Engineer: The target is a DUF4123 domain-containing protein from Burkholderiaceae.

Target sequence: MSNLPGPQWSKRDTPDPRQPDKLTVFVQGAPDALLAPLPDFGGCLHWVSRRPRQPADAQFVIVERQINATTAQRLRSLRHPDRLVLTLLVDGLPYAATGCGPIVPTTAEALPRTLQLLASVLFAPVLGDGPMPLNWRDVQTVANRDAIGLPLDLDTSSEAGMSDELLMQLARFHGRTRIEPEALLASIYLPRGLPSLVSCSQQLRRLGAVTGHHCETRFALLVPESGRFTRLLALFPPGGALPEPFTPRK

Starting minibinder: MKFFHDLPINKSEKQAKKIISALTELLEDVQRSKSKSEFDKDLIRFLKSVIKEIKKQLKERRK

Modelled complex:
């Protein structure tokens, strides 16, 4: 298995501000123990629990139970076109919090898994390696919007697996809200030694079939340590908020 | 589905050539389908655009 460090390719050329060598994520409200097991991509992704002196590239704000008016005002004031500010709403309902940026509902039990999944969708495309990486600006353009984010972890080891699992997870969300995603960020992990990428085109076709024609999509093709899977962040307009916190894959 | 990518890709010449090779292989696979949906047409258009732009960037960096 090839473990190509992400930052080496960036360091050899003139730095592009839209494709940084390293990323820092400030997780506001997190203890150090929550961050310690998260992936660091060979030292290129820095998770910090305290506000860094230089503004972080991404800021995750942990909010428990409710985004009240004061919290919403603070979230709106944190938004920036060049920095991803994402709210992790723990054990709460993401009622329409207009202007607050992306809100990812989760539970206290699922929060560590939610962070792992978000790393694999938001940061692995930029810092990892594979046939098709993304720039940090790609991630920002998709994720930095007023939306309810639904992270999905799909087992694509069988031909039918991806479609069935995706439909089940979207049906849970869609059946409650009747809202289609407006944007999608996908990390497609292909097994090492896949010579023709035939499986990739089939997976992309299946993804397109369930997300619709108007969904703005950016995707990365990455090489996993093992297996074959797809991880997504589906972004929905906030008007159809989920009544209960999302529980990631069981 | 509408495909997007923010270009340019800041990669070493060696890495960029590997990306072109992989994307070209994917493009050829999608093009082998005899019945092309609107999704397939969108994906083909996208892949061609990305490959072309990366090749252009490689030429410019050599000068």
């Amino acid at each position: 298995m090839s473990n190509l460090p992400g930052p080496q390719w960036s360091k050899r050329d003139t730095p592009d501000p839209r494709q940084p060598d390293k990323l820092t994520v400030f997780v506001q409200g997190a203890p150090d123990a929550l961050l310690a097991p998260l992936p660091d991509f060979g030292g290129c992704l820095h998770w910090v629990s305290r506000r860094p002196r230089q503004p972080a590239d991404a800021q995750f704000v942990i909010v428990e139970r409710q985004i009240n008016a004061t919290t919403a005002q603070r979230l709106r004031s944190l938004r920036h076109p060049d920095r991803l500010v994402l709210t992790l709403l723990v054990d709460g309902l993401p009622y329409a919090a207009t202007g607050c940026g992306p809100i990812v509902p989760t539970t206290a039990e699922a929060l560590p898994r939610t962070l792992q999944l978000l790393a694999s969708v938001l940061f692995a495309p930029v810092l990892g390696d594979g046939p098709m990486p993304l720039n940090w600006r790609d991630v920002q353009t998709v994720a930095n919007r007023d939306a309810i984010g639904l992270p999905l972890d799909l087992d694509t080891s069988s031909e039918a697996g991806m479609s069935d699992e995706l439909l089940m997870q979207l049906a849970r969300f869609h059946g409650r809200t009747r809202i289609e995603p407006e944007a999608l960020l996908a990390s497609i992990y292909l097994p090492r030694g896949l010579p023709s990428l035939v499986s990739c085109s089939q997976q992309l076709r299946r993804l397109g079939a369930v997300t619709g024609h108007h969904c703005e999509t950016r995707f990365a093709l990455l090489v996993p340590e093992s297996g074959r899977f797809t991880r997504l962040l589906a972004l929905f307009p906030p008007g159809g908020a989920l009544p209960e916190p999302f529980t990631p894959r069981k | 589905m509408k495909f997007f990518h923010d270009l340019p890709i800041n990669k070493s010449e060696k890495q960029a050539k590997k990306i072109i090779s992989a994307l070209t292989e994917l493009l050829e696979d999608v093009q082998r389908s005899k019945s092309k949906s609107e999704f397939d047409k969108d994906l083909i258009r996208f892949l061609k655009s990305v490959i072309k732009e990366i090749k252009k960037q490689l030429k410019e960096r050599r000068k």

Analyst: Every structure and binding effect discussed here is computed, and nothing is measured.

Engineer: The first variant makes L23F and R61K. Binder Leu23 rests on the target's Met132, and Arg61 forms a salt bridge with its Asp13. What happens?

Analyst: It is a much poorer predicted binder, with no reliable placement. Phenylalanine may crowd the site, or lysine may not replace arginine's broad, charged tip. The starting design remains the template.

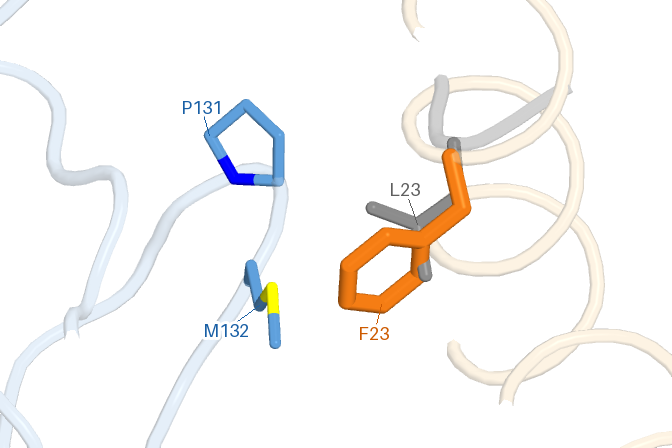
L23F overlaid on the template's pose near target Pro131 and Met132, with the old side chain gray, the new one orange and target residues blue. Only one of the repeated predictions is pictured each time, with dashes for its possible hydrogen bonds; only those that persist from model to model count as bonds in the text.

Engineer: What about F3M with Q15D? Binder Phe3 lies against the target's Phe219, while Gln15 has no consistent contact.

Analyst: That brings a large predicted loss, and the binding position becomes uncertain. Flexible methionine may substitute badly for a rigid ring, though aspartate could also weaken the binder's first helix.

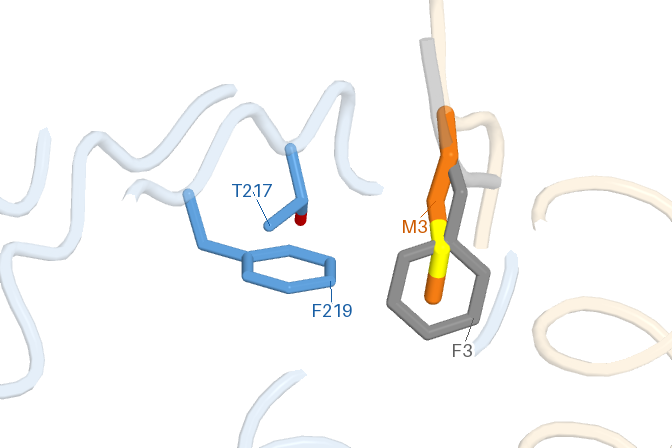
F3M beside target Thr217 and Phe219.

Engineer: And L26S with F39L? Binder Leu26 touches the target's Leu197, Cys200 and Ser201, and Phe39 meets its Leu204, Arg205 and Gly208.

Analyst: Predicted binding falls sharply, leaving no dependable pose. Both edits shrink side chains facing a target helix. I suspect small, polar serine leaves a hydrophobic patch uncovered, but the pair doesn't isolate it.

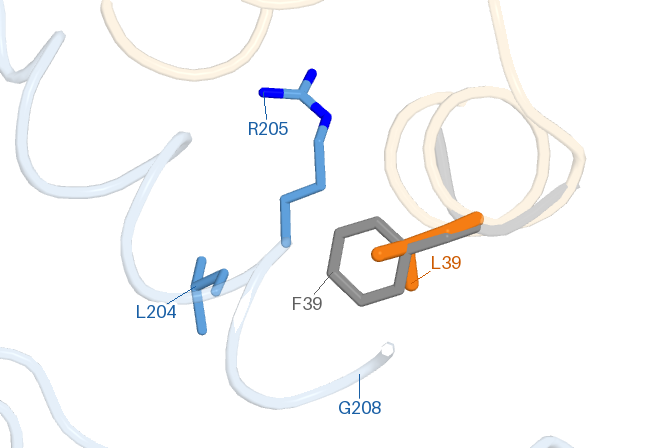
F39L overlaid on the template's pose near target Leu204, Arg205 and Gly208.

Engineer: Next come K2R and R61V. In the binder's strand, Lys2 pairs its backbone with the target's Cys215 and Thr217. Arg61 has its bridge to target Asp13.

Analyst: This is a far poorer predicted binder, without a trustworthy pose. Arginine at position 2 could make the same backbone bonds, whereas valine cannot form a salt bridge, so R61V seems the likelier cause.

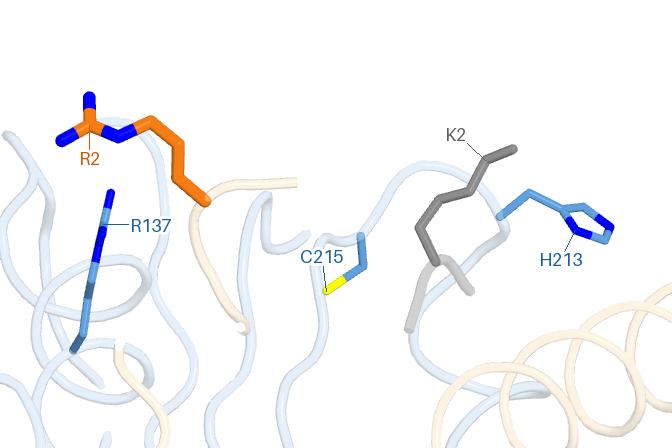
K2R overlaid on the template's pose near target Arg137, His213 and Cys215.

Engineer: How do F4Y and I19T fare? Binder Phe4 contacts the target's Glu216 and Arg218 and pairs its backbone with Thr217. Ile19, in the first helix, sits on target Pro133.

Analyst: They give a predicted gain, and this variant becomes the template. Tyr4 keeps the old contacts. Thr19 hydrogen-bonds to the backbone of target Pro131 and touches Met132, while binder Asn10 and Phe46 lose their packing on target Gln19 and Met132, respectively. Threonine's hydroxyl may suit the exposed loop backbone, and tyrosine's may suit its charged neighbors, so either could contribute.

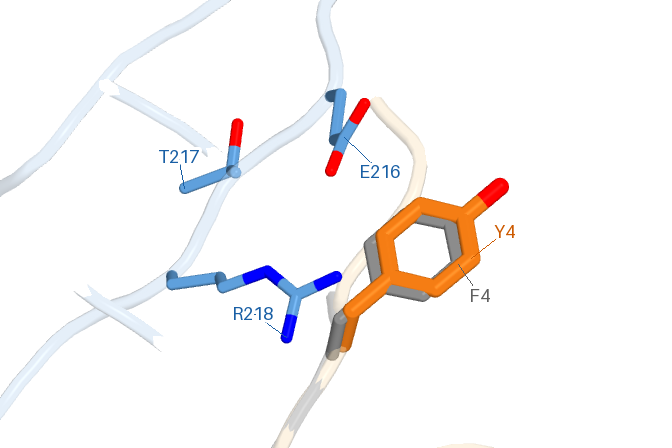
F4Y beside target Glu216, Thr217 and Arg218.

Engineer: On that template, what do K2S and S12T do? Binder Lys2 has its backbone bonds to target Cys215 and Thr217, and loop residue Ser12 just grazes target Asp13.

Analyst: The predicted loss is large, and the binder settles elsewhere. Ser2 bonds through its backbone to target Arg192, and Thr12 has no steady partner. The strand pairing is gone, but the old contacts don't explain why.

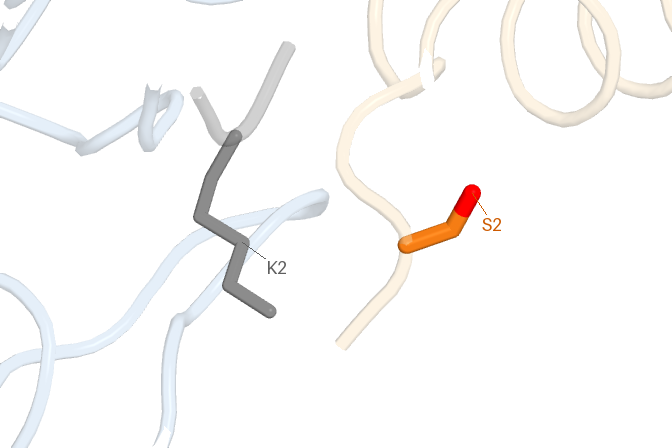
K2S with the two binders superimposed and no target residue near enough to draw.

Engineer: Consider L7Q and N10S, both in the binder's loop. Leu7 brushes the target's Arg18 and Asn135, and Asn10 hydrogen-bonds to its Asp16.

Analyst: They make a much poorer predicted binder, again in a different pose. Neither new residue holds a contact. Perhaps the edits reshape the loop, since the lost contacts seem modest for such an effect.

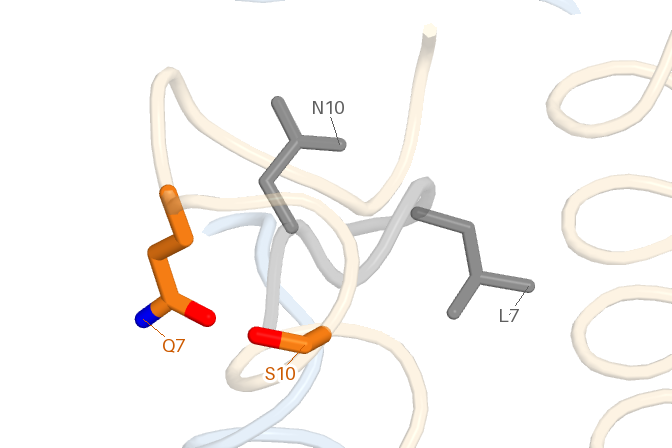
L7Q and N10S with the two binders superimposed and no target residue near enough to draw.

Engineer: What of D29H with F39V? Binder Asp29 touches the target's Val198 and hydrogen-bonds to its Ser201. Phe39 covers target Leu204, Arg205 and Gly208.

Analyst: This is a better predicted binder and takes over as the template. His29 stays on Val198 without the hydrogen bond, and Val39 keeps phenylalanine's partners. Binder Leu26 shifts from target Ser201 toward Leu197, and binder Lys18 approaches the like-charged target Arg192. Removing a charge beside hydrophobic Val198 may help, or valine may let the helices seat better. Position 39 apparently needs no ring.

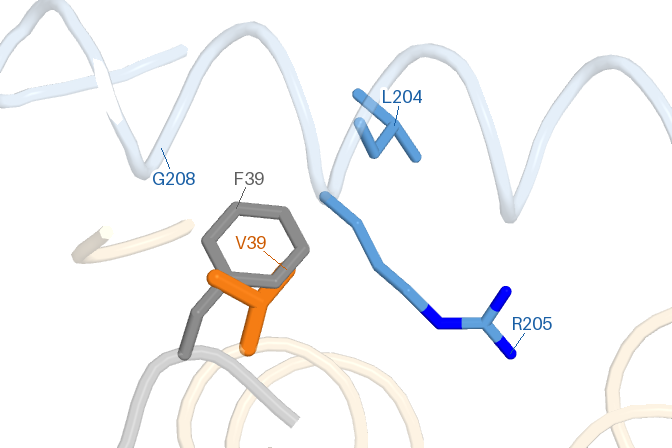
F39V beside target Leu204, Arg205 and Gly208.

Engineer: Then E25T and H29Y, where binder Glu25 leans on the target's Leu197 and His29 on its Val198?

Analyst: Predicted binding is essentially unchanged, so the template stays. Thr25 keeps Leu197, and Tyr29 touches both Val198 and Ser201. Binder Thr19 and Leu43 gain packing, but Leu26 leaves target Leu197, and Lys18 loses target Pro131 and its salt bridge to Asp129. These shifts may cancel out.

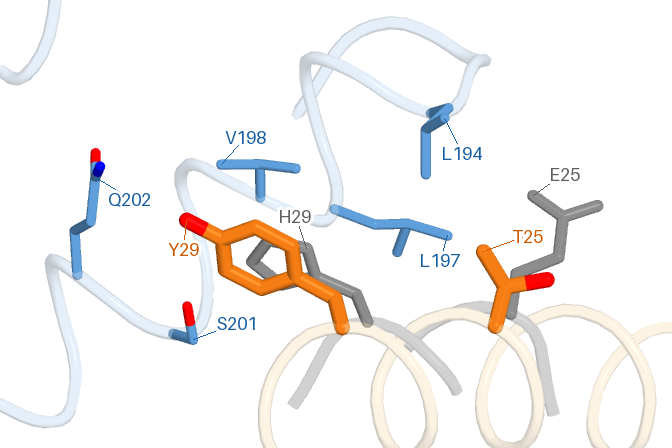
H29Y and E25T near target Leu197, Val198 and Ser201.

Engineer: How about D6H and N10A? Binder Asp6 touches the target's Arg137 and bonds through its backbone to Asn135 and Asp138. Asn10 rests against target Asp16 and Gln19.

Analyst: There is no real predicted gain or loss. His6 keeps the backbone bond to Asp138, adds hydrogen bonds to target Asp138 and Arg218, and reaches Thr141. Ala10 bonds through its backbone to target Trp9 and Gln19. The added contacts may only replace what is lost, and neither edit is kept.

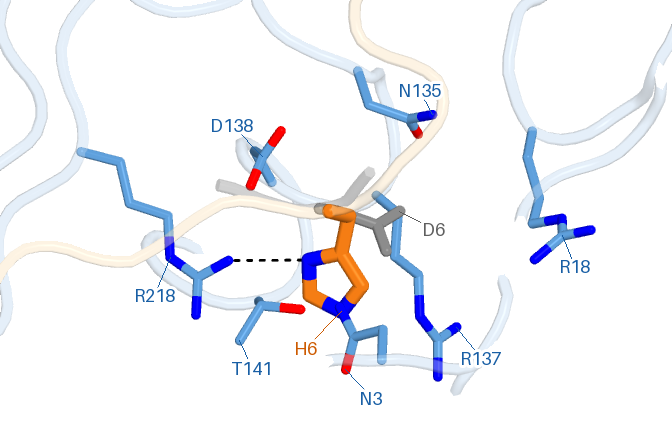
D6H among target Asn135, Arg137, Asp138, Thr141 and Arg218.

Engineer: And D6N with Q57V? Binder Asp6 has those same partners, and Gln57, in the second helix, lies on the target's Trp9.

Analyst: This variant is about level with the template in predicted binding, and doesn't replace it. Asn6 packs on target Asn135, Arg137 and Asp138 and hydrogen-bonds to the last. Val57 touches target Pro7 and Trp9, while binder His5 and Gln15 lose bonds to the target's backbone. Position 6 seems not to need a negative charge.

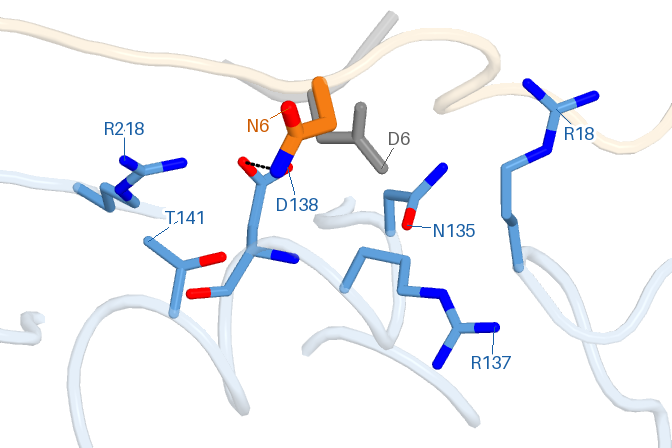
D6N among target Asn135, Arg137 and Asp138.

Engineer: What follows from Y4L and I9R? Binder Tyr4 lies along the target's Glu216 and Arg218, paired with Thr217. Ile9 packs on target Pro133 and makes a backbone bond to Trp9.

Analyst: The result is a poorer predicted binder. Leu4 retains tyrosine's partners. Arg9 gives up isoleucine's for a salt bridge with target Asp16 and contact with Gln19. An exposed charge pair may not repay the lost packing and backbone bond, though removing the ring at position 4 could matter too.

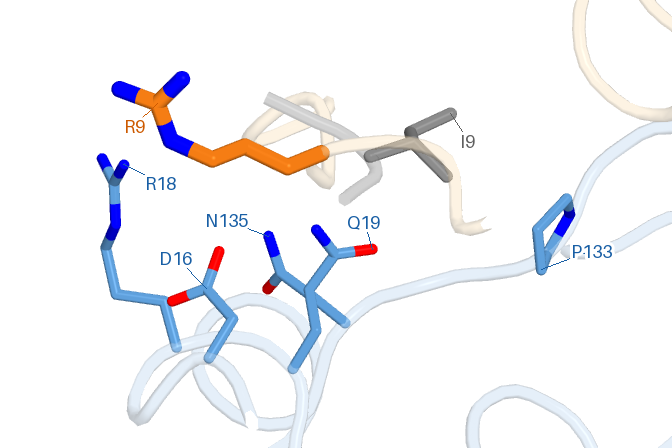
I9R near target Asp16, Gln19 and Pro133.

Engineer: Take F3Q and R61D. In this template, binder Phe3 nestles against the target's Leu204, Thr217 and Phe219, and Arg61 lies on its Trp9.

Analyst: A large predicted loss follows, with no settled pose. Glutamine puts a polar group into a mostly hydrophobic site, and aspartate reverses the charge beside a tryptophan, whose ring favors cations. Either could be responsible.

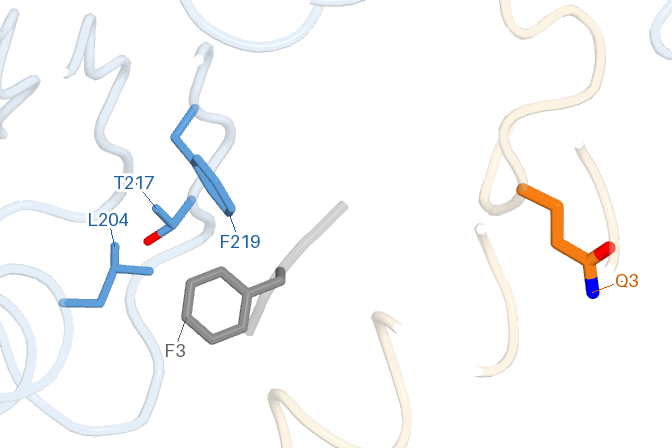
F3Q overlaid on the template's pose near target Leu204, Thr217 and Phe219.

Engineer: What about L43E and R61Y? Binder Leu43 contacts the target's Leu204 and Phe219, and Arg61 its Trp9.

Analyst: It is a far poorer predicted binder that cannot be placed reliably. Burying glutamate against those nonpolar residues is probably costly. Still, each variant replacing Arg61 has fared badly, always alongside another edit.

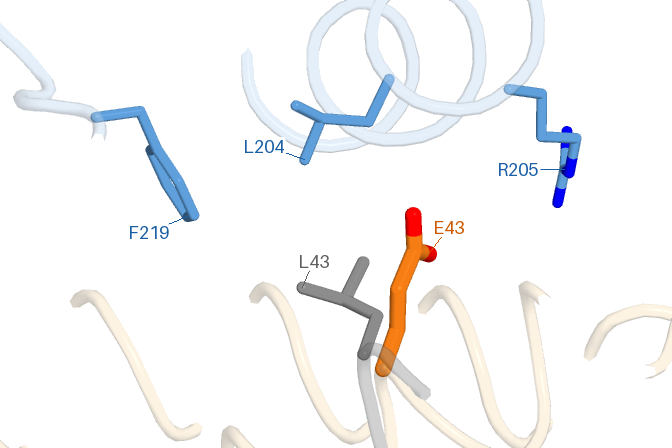
L43E overlaid on the template's pose near target Leu204, Arg205 and Phe219.

Engineer: And F46P with I54E, both in the binder's second helix? Phe46 meets the target's Phe219, and Ile54 only skims its Trp9.

Analyst: Predicted binding drops steeply, and the pose is unresolved. Proline removes an aromatic contact and probably disrupts the helix, while glutamate may disturb the binder's own packing.

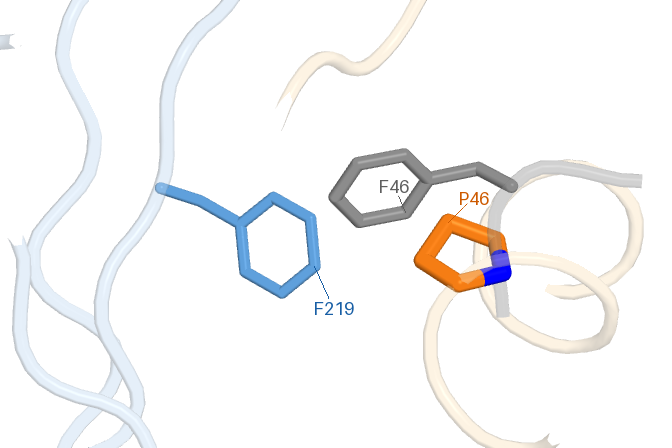
F46P beside target Phe219.

Engineer: How do K2E and L7V compare? Binder Lys2 pairs with the backbone of target Cys215 and Thr217, and Leu7 lightly touches target Arg18 and Asn135.

Analyst: The prediction hardly moves, and the template stands. Glu2 preserves the pairing and adds contact with target His214, while Val7 sits much as leucine does. Tolerating a charge reversal suggests position 2 works mainly through its backbone.

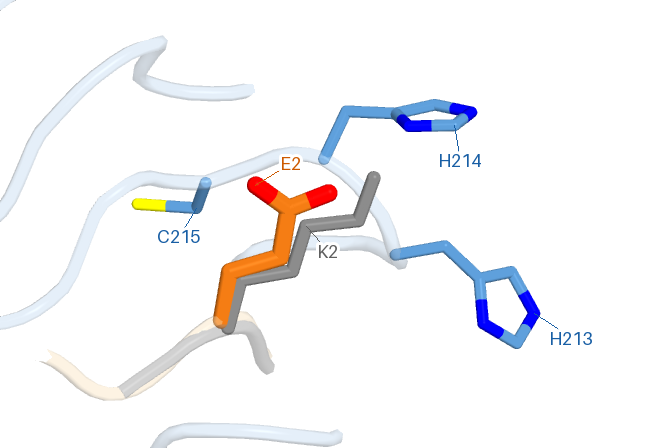
K2E beside target His213, His214 and Cys215.

Engineer: What do N10K and D40H do? Binder Asn10 touches the target's Asp16 and Gln19, and Asp40 packs against its Arg205 in a salt bridge.

Analyst: They cause a large predicted loss. Lys10 keeps only Gln19. His40 still touches Arg205 and bonds to the backbone of target Ser201, but the salt bridge is gone. That may be the main cost, since position 10 accepted alanine, though lysine could fit worse.

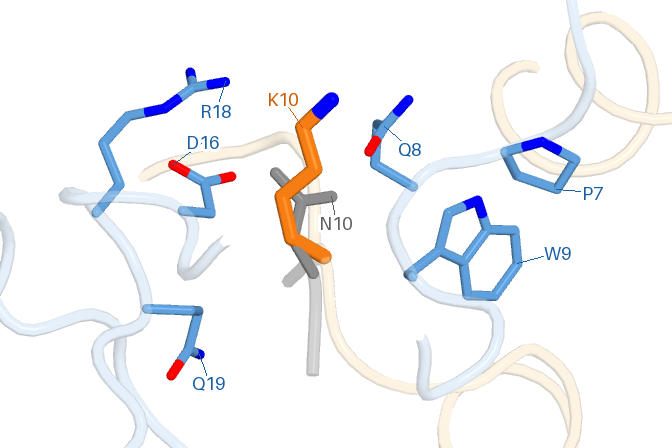
N10K near target Trp9, Asp16, Arg18 and Gln19.

Engineer: And P8V with L43I? Binder Pro8 makes a backbone bond to the target's Asn135, and Leu43 sits on its Leu204 and Phe219.

Analyst: This is a much poorer predicted binder, with no convincing pose. Losing proline may loosen the loop, and isoleucine branches nearer the backbone than leucine, so it may fit badly despite being hydrophobic.

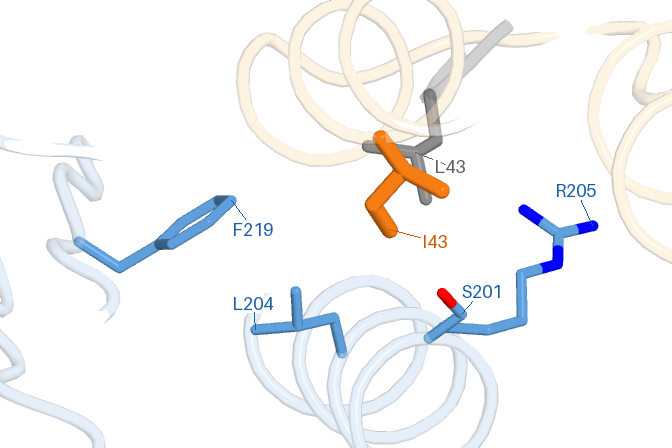
L43I near target Ser201, Leu204, Arg205 and Phe219.

Engineer: Which design is best overall?

Analyst: The template carrying F4Y, I19T, D29H and F39V. It is a far better predicted binder than the start, with a confidently modelled interface.

Final sequence: MKFYHDLPINKSEKQAKKTISALTELLEHVQRSKSKSEVDKDLIRFLKSVIKEIKKQLKERRK

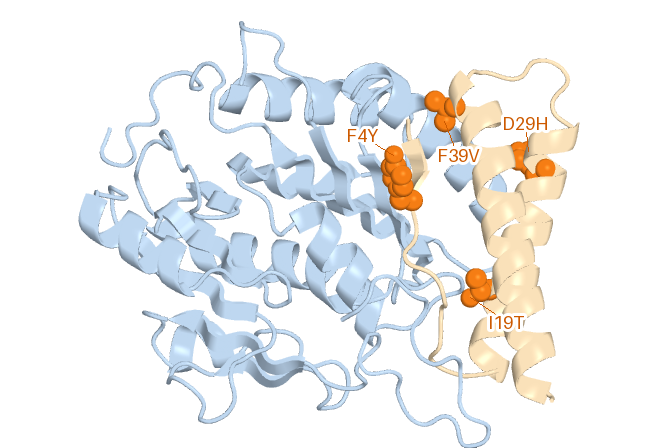
The final complex, with the target pale blue, the binder pale orange and side chains that differ from the start as orange spheres.

Engineer: So what does this target want from a binder?

Analyst: The predictions favor a short strand whose positions 2 and 4 pair with the backbone of target Cys215 and Thr217. They favor hydrophobic cover from binder Phe3, Leu43 and Phe46 around target Phe219, from Leu26 at target Leu197 and Cys200, and from Leu23 at target Met132. Binder Asp40 supplies a negative charge for target Arg205, and Pro8, Ile9 and Arg61 look worth keeping.

The predicted gains pair tyrosine at binder position 4 with a threonine at 19 that bonds to the target's loop, and histidine at 29 with a compact valine at 39. Positions 6, 25 and 57 appear more tolerant. Because the edits all come in pairs, these individual preferences are inferences. The predictions argue against polar or charged residues on the hydrophobic face, proline within the second helix, and assuming that a similar side chain will fit equally well.